User: The target is a cysteine methyltransferase from Microbulbifer, possibly just one domain: MLTAICQVLARIPVGHVITYGDLAAMAGYPRAARRAGQALRQLPADTTLPWHRVINAQGRISVPEPAAGRQRERLEQEGVIAIGGRIDLARFRWQP

The starting binder is a nanobody, numbered sequentially rather than by an antibody scheme: QVQLQESGGGLVQAGGSLRLSCAASGSTFIMVLTGWYRQAPGKQRELLASIARGGNTFYADSVKDRFTISRDNAKNTVYLQINSLKPEDTAVYYCNSFIRSSSGEIAEYWGQGTQVTVSS

Predicted structure:
Amino acid sequence: MLTAICQVLARIPVGHVITYGDLAAMAGYPRAARRAGQALRQLPADTTLPWHRVINAQGRISVPEPAAGRQRERLEQEGVIAIGGRIDLARFRWQP
Amino acid sequence: QVQLQESGGGLVQAGGSLRLSCAASGSTFIMVLTGWYRQAPGKQRELLASIARGGNTFYADSVKDRFTISRDNAKNTVYLQINSLKPEDTAVYYCNSFIRSSSGEIAEYWGQGTQVTVSS
């Protein structure tokens, strides 16, 4: 599972996001959004993989602080906008 | 209060060039995503180009070979270089920016627009 997750992560373009459900489905594990999220926590702290481009189905960052702040900053560097804490998935969702 | 001011519009002959500027003024802030739109009379406003804080850019297919967006972080200014202008480029050009204030909140801002008129 983790290898397939990393392959999908590497393909997410700058300035786009996917949901945990999208990540799981693209990795070959449909309906495994929770497991995909758990797999992301196994990544090294210094990873270059764009885990910051994965958000929940409501368009929100769901990890606890201080990781939430780091994710928000990386997304903003790419121009991904959250208004009232919500990212507009219609605008920013990657559609491969 | 943050304000966006466009400048650099005017009358130009077909084949000519203009450089539009969008300057943000006001309190301490960060321009997170800034874009240029245009609207011709009787038409819908269309996105032409945008630039993210980190430098990533987007261009509409209709202009990507002729228009270049850039930014100067020291001046809080975003530029649109518009080359090889055609009469159909005649429109009011608007700057749009999502700006993070010192309070940490992001809000959307629009400039007043600058007229670009291309004569044949």
């Amino acid at each position: 599972m983790l290898t397939a997750i990393c392959q999908v992560l590497a393909r997410i373009p700058v300035g786009h996001v996917i949901t945990y459900g999208d990540l799981a489905a693209m990795a070959g594990y449909p309906r495994a959004a929770r497991r995909a999220g758990q797999a992301l926590r196994q990544l090294p702290a210094d990873t270059t993989l764009p885990w910051h481009r994965v958000i929940n189905a409501q368009g929100r960052i769901s990890v606890p602080e201080p990781a939430a702040g780091r994710q928000r900053e990386r997304l903003e560097q790419e121009g991904v906008i959250a208004i009232g804490g919500r990212i507009d998935l219609a605008r920013f969702r990657w559609q491969p | 209060q943050v304000q966006l001011q466009e400048s650099g519009g005017g009358l130009v002959q077909a084949g000519g060039s203009l450089r539009l500027s969008c300057a943000a003024s006001g309190s301490t802030f960060i321009m997170v995503l800034t874009g240029w739109y245009r609207q011709a009379p009787g038409k819908q406003r269309e996105l032409l180009a945008s630039i993210a804080r980190g430098g990533n850019t987007f261009y509409a297919d209709s202009v990507k070979d002729r228009f270049t967006i850039s930014r100067d972080n020291a001046k809080n200014t975003v530029y649109l270089q518009i080359n090889s202008l055609k009469p159909e480029d005649t429109a009011v050009y608007y700057c749009n920016s999502f700006i993070r204030s010192s309070s940490g909140e992001i809000a959307e801002y629009w400039g007043q627009g600058t007229q670009v008129t291309v004569s044949s």

Where does it sit?

Model: Its CDR loops cover the target's helical Glu76, Gln77 and Glu78, plus loop residues including Val14, Gly79, Ile81 and Ile83. Every structure and binding outcome here is predicted, not measured.

User: Binder Asn56, in CDR2, touches target Val14. Explain what Asn56→Ile does to binding.

Model: It enhances predicted binding and gives the working design. Isoleucine reaches both Val14 and Glu78, and its hydrocarbon probably suits valine better than an amide does.

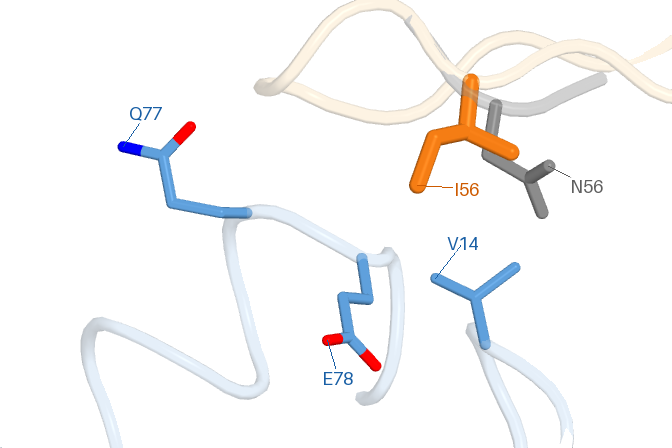
Asn56→Ile beside Val14, Gln77 and Glu78, with the old side chain gray, the new orange and target residues blue. In every panel, a dashed line is a polar contact in that particular model; some don't hold up in repeat predictions, and the text doesn't count them.

User: CDR1's Val32 touches target Glu76 and Ile81. In CDR2, Gly54 hydrogen-bonds to Gln77 and Phe58 has no lasting contact. Are Val32→Leu, Gly54→Ser and Phe58→Asn together an improvement?

Model: Yes, a large predicted improvement, and all are carried forward. Leu32 meets Ile81, Ser54 rests against Gln77 and hydrogen-bonds to its backbone, and Asn58 grazes Val14, Gly15 and His16. Binder Leu33 gains target Phe92 and framework Tyr37 bonds to target Arg91, while binder Arg53 loses its salt bridges. This design alone cannot apportion credit.

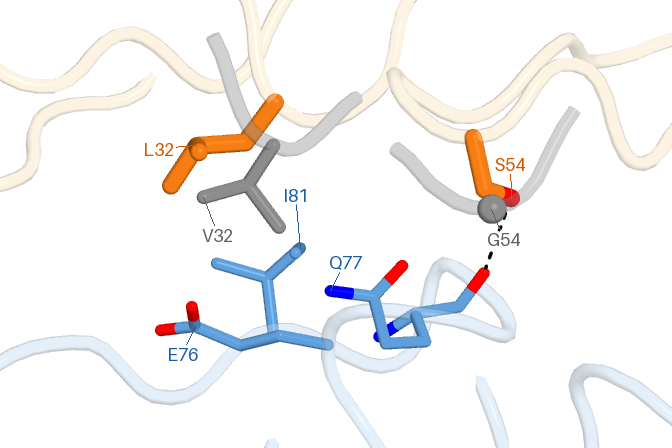
Val32→Leu and Gly54→Ser with target Glu76, Gln77 and Ile81.

User: CDR3's Arg100 forms a salt bridge with target Glu76. Does Arg100→Lys tend to improve or spoil binding?

Model: It is predicted to spoil it badly, so arginine stays. Lysine keeps the bridge, suggesting that arginine's broad guanidinium group offers something beyond charge.

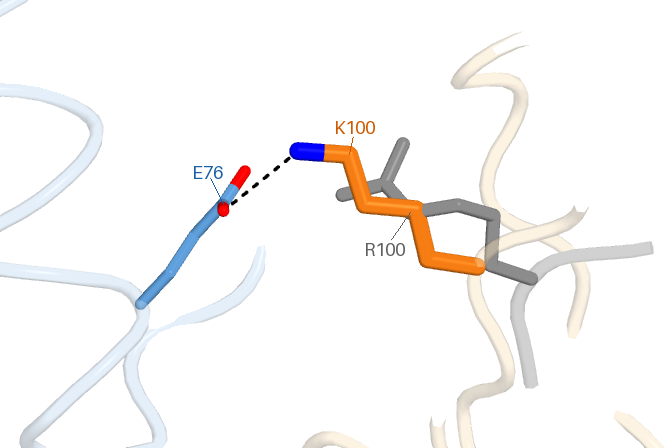
Arg100→Lys with target Glu76.

User: CDR1's Leu33 touches target Gly79, Ile81 and Phe92, Ile56 touches Val14 and Glu78, and Arg53 has no stable partner. Would you keep or drop Leu33→Gly with Arg53→Tyr and Ile56→Leu?

Model: Drop them; predicted binding suffers greatly, and no reliable pose emerges. Removing Leu33's hydrophobic side chain is a plausible cause, but the effects cannot be separated.

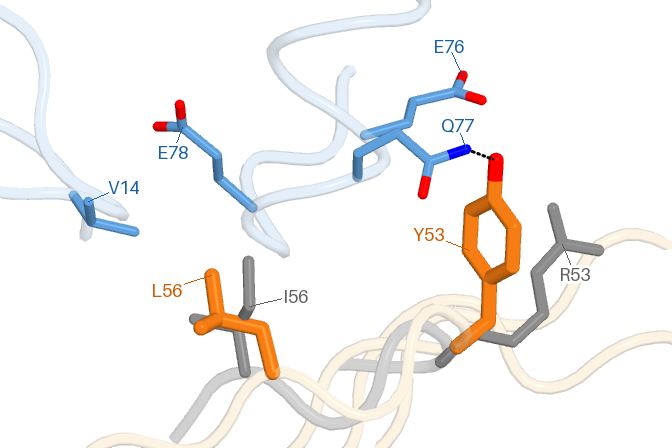
Ile56→Leu and Arg53→Tyr with target Val14, Glu76, Gln77 and Glu78.

User: CDR2's Ser50 just brushes target Arg91. How is binding affected by Ser50→Thr?

Model: Very negatively in the prediction, so serine stays. Threonine holds no lasting contact, though losing so faint a touch hardly explains the drop.

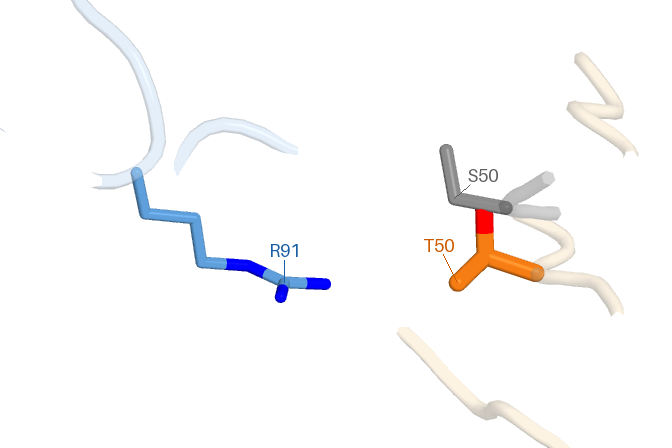
Ser50→Thr with target Arg91.

User: Asn58 skims target Val14, Gly15 and His16. True or false: the Asn58→Ser variant binds less tightly than the working design.

Model: True, as modelled, so asparagine stays. Serine appears too short to reach that loop. Binder Ile56 also loses Glu78, and new contacts elsewhere, including a salt bridge from binder Glu108 to Arg91, do not compensate.

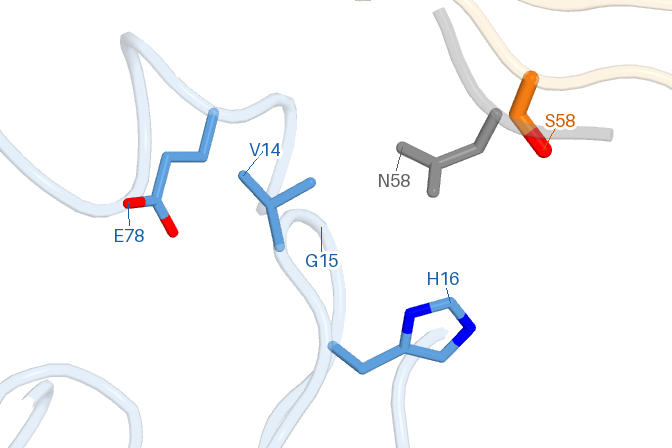
Asn58→Ser with target Val14, Gly15, His16 and Glu78.

User: Ser54 lies against target Gln77 and bonds to its backbone. Explain what Ser54→Ala does.

Model: It severely impairs predicted binding and is discarded. Alanine still touches Gln77 but has no hydroxyl, so the missing hydrogen bond is the likely cause.

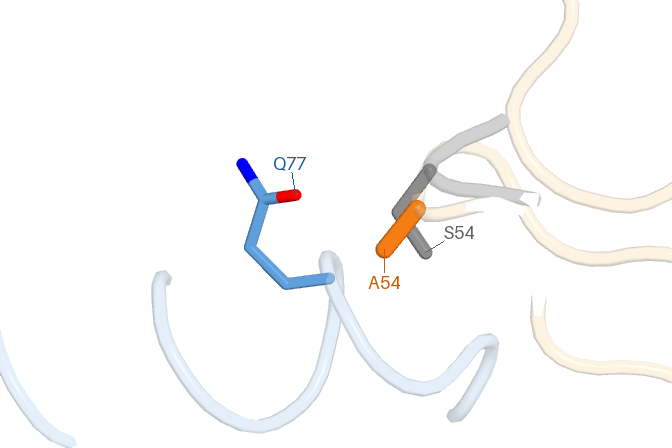
Ser54→Ala with target Gln77.

User: Leu32 contacts target Ile81, and Ile56 contacts Val14 and Glu78. Is reverting both, Leu32→Val and Ile56→Asn, an improvement?

Model: No, it is a big predicted step backward, with no dependable pose, so neither is kept. Both reduce hydrophobic surface, which may be why, though their shares are unknown.

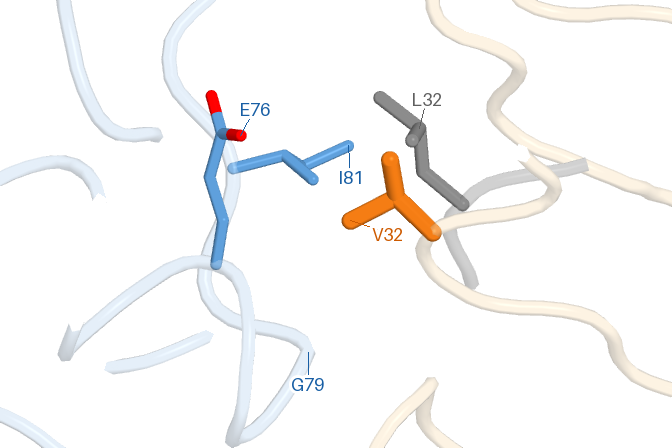
Leu32→Val with target Glu76, Gly79 and Ile81.

User: Back to Ser54 and its bond to target Gln77. Does Ser54→Gly improve or spoil binding?

Model: It spoils predicted binding, though less than alanine does, so serine stays. Glycine bonds to Gln77 backbone to backbone, and binder Arg53 regains bridges to target Glu73 and Glu76. Serine may do best because it supplies both a bond and side-chain contact.

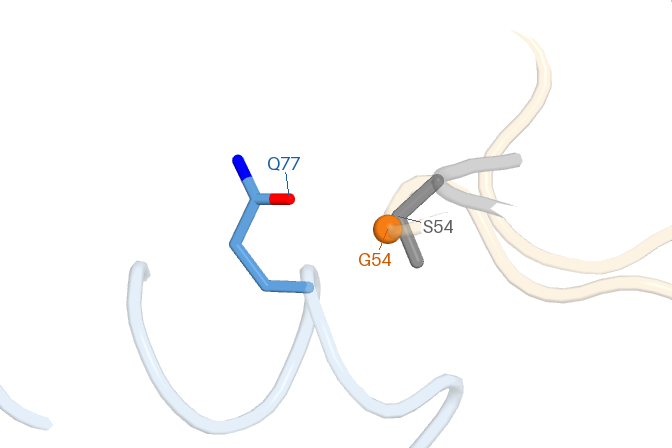
Ser54→Gly with target Gln77.

User: Leu32 meets target Ile81, Ser54 bonds to Gln77, and Asn58 grazes the Val14 loop. Keep or drop Leu32→Ile with Ser54→Leu and Asn58→Leu?

Model: Drop them; computed binding falls sharply and the pose becomes uncertain. Losing Ser54's hydroxyl could contribute, but any of the three might be responsible.

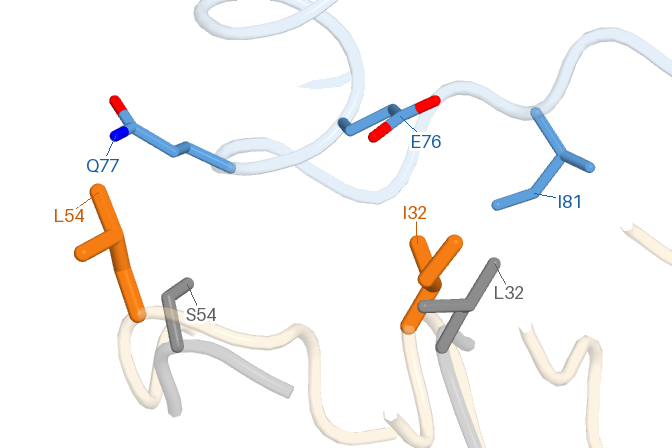
Leu32→Ile and Ser54→Leu with target Glu76, Gln77 and Ile81.

User: CDR1's Ile30 has no regular contact, while CDR3's Phe98 lies against target Ile81, Ile83 and Phe92. How is binding affected by Ile30→Thr with Phe98→Tyr?

Model: Positively, by prediction, and both join the working design. Tyr98 keeps the same three partners and Thr30 has none, so the contacts reveal neither the reason nor which substitution helps.

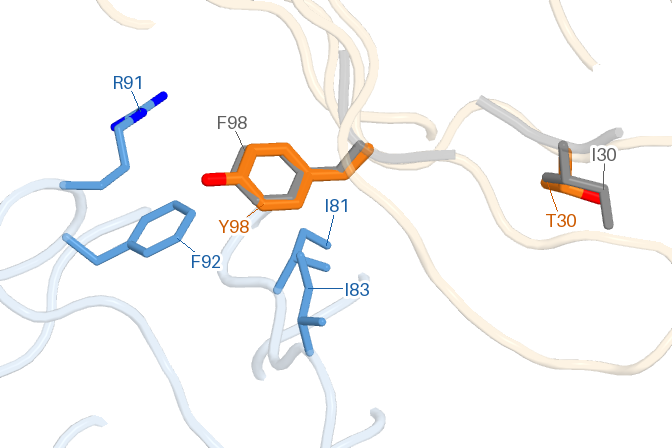
Phe98→Tyr and Ile30→Thr with target Ile81, Ile83, Arg91 and Phe92.

User: CDR1's Met31 also lacks a steady partner. True or false: the Met31→Glu variant binds less tightly.

Model: False; it is predicted to bind more tightly and is carried forward. Glutamate has no persistent contact either, leaving the gain unexplained.

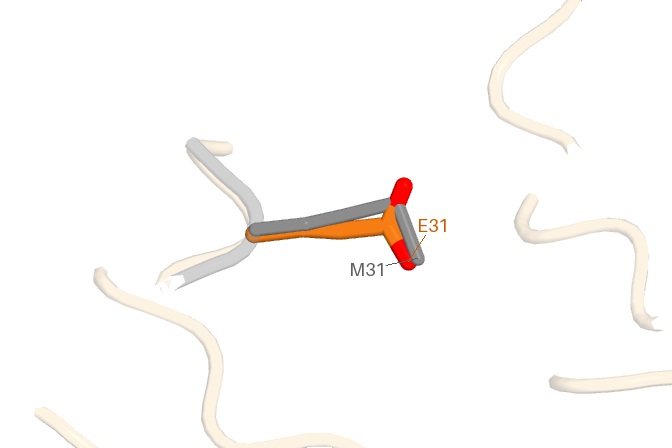
Met31→Glu, with no target residue close enough to draw.

User: Leu33 sits against target Gly79, Ile81 and Phe92. Explain what Leu33→Thr does.

Model: It greatly impairs modelled binding, so leucine stays. Threonine retains Gly79 and Ile81 but misses Phe92, suggesting that this spot needs a longer nonpolar side chain.

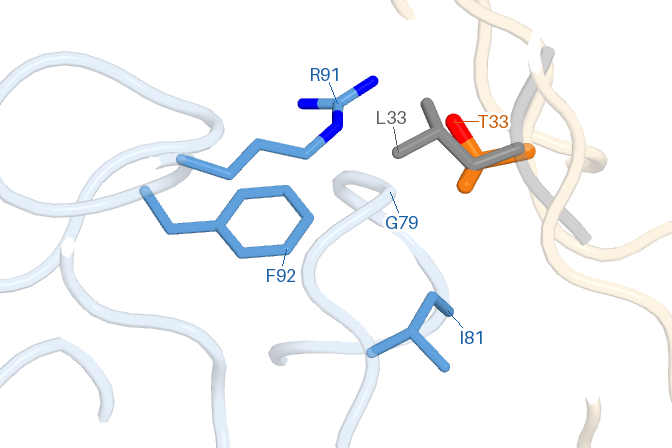
Leu33→Thr with target Gly79, Ile81, Arg91 and Phe92.

User: Leu32 now touches target Glu76 as well as Ile81. Is Leu32→Ile alone an improvement?

Model: No, it is a large predicted setback and is dropped. Isoleucine keeps both partners, but binder Ser54 no longer nestles against Gln77. Branching nearer the backbone may shift how the loops sit.

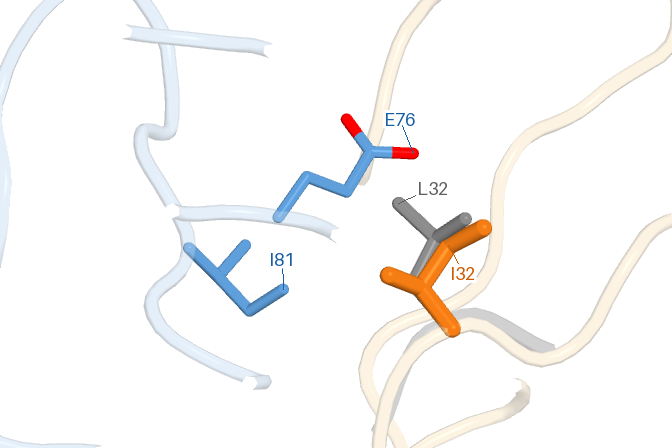
Leu32→Ile with target Glu76 and Ile81.

User: Leu32 has those same partners, and Tyr98 covers target Ile81, Ile83 and Phe92. Does Leu32→Tyr with Tyr98→Phe improve or spoil binding?

Model: The pair spoils predicted binding badly and is set aside. Phe98 keeps its partners, but Tyr32 touches only Ile81, and binder Arg100 loses its Glu76 bridge. A bulky ring at 32 may be disruptive, though that substitution is not isolated.

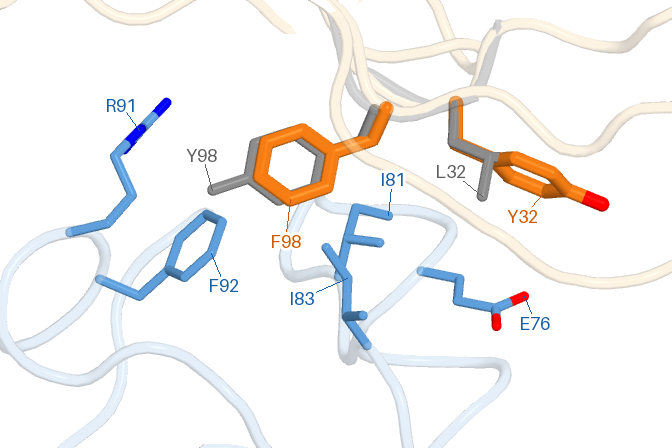
Tyr98→Phe and Leu32→Tyr with target Glu76, Ile81, Ile83, Arg91 and Phe92.

User: Tyr98 still spans target Ile81, Ile83 and Phe92. Would you keep or drop Tyr98→Ser?

Model: Drop it; predicted binding suffers heavily. Serine reaches only Ile81, and target Arg91 bonds to binder Ser50 instead of Tyr37. A ring is probably needed to cover this hydrophobic patch.

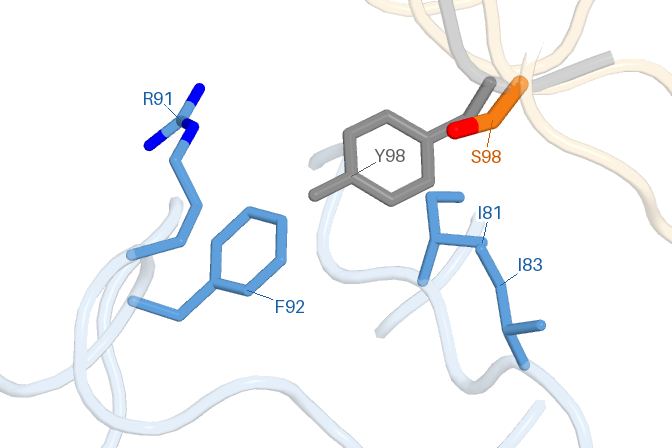
Tyr98→Ser with target Ile81, Ile83, Arg91 and Phe92.

User: CDR3's Ala107 lightly brushes target Ile83. How is binding affected by Ala107→Phe?

Model: It isn't, really, in the prediction, so alanine stays. Phenylalanine also only skims Ile83, apparently adding little useful contact.

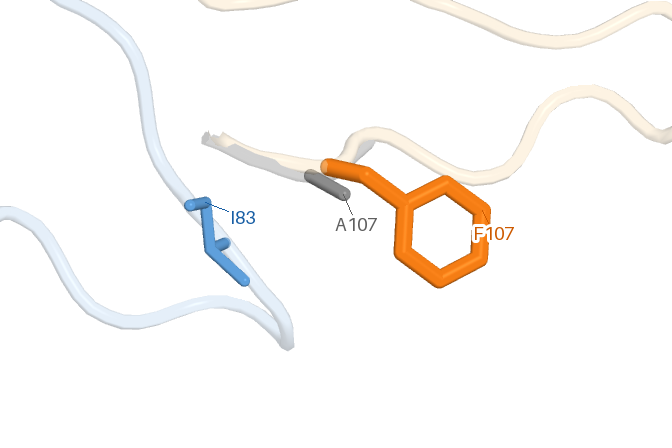
Ala107→Phe with target Ile83.

User: Which design comes out best?

Model: The one combining Ile30→Thr, Met31→Glu, Val32→Leu, Gly54→Ser, Asn56→Ile, Phe58→Asn and Phe98→Tyr. It is predicted to bind far better than the start, with a confidently modelled interface.

Its sequence is: QVQLQESGGGLVQAGGSLRLSCAASGSTFTELLTGWYRQAPGKQRELLASIARSGITNYADSVKDRFTISRDNAKNTVYLQINSLKPEDTAVYYCNSYIRSSSGEIAEYWGQGTQVTVSS

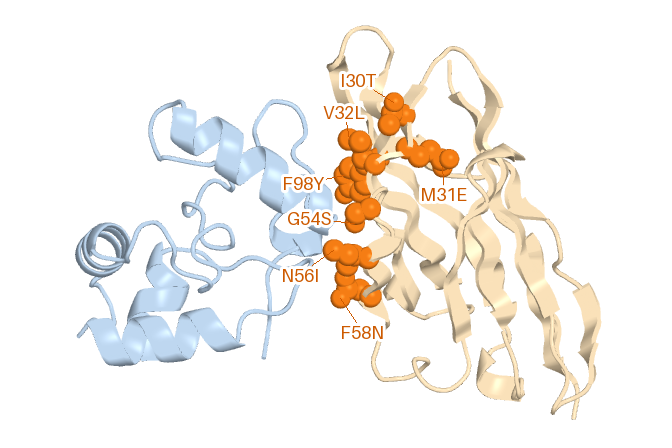
The final complex, target pale blue and binder pale orange, with side chains that differ from the start as orange spheres.

User: What does this target want from a binder?

Model: The predictions favor hydrophobic cover for the target's Ile81, Ile83 and Phe92: leucines at binder positions 32 and 33 and an aromatic ring at 98, with Ile106 also touching Ile81. Alongside, they favor isoleucine at 56 against target Val14 and Glu78.

For polar contacts, they favor serine at 54 for the target's Gln77 backbone, arginine at 100 for Glu76, and asparagine over serine at 58. Framework Tyr37 and Leu47 meet target Arg91, although neither is varied. Glutamate at 31 is favored for unclear reasons.

They argue against shrinking 33 or 98, removing the hydroxyl at 54, and assuming that similar residues are interchangeable: isoleucine at 32, threonine at 50 and lysine at 100 each carry a large predicted cost.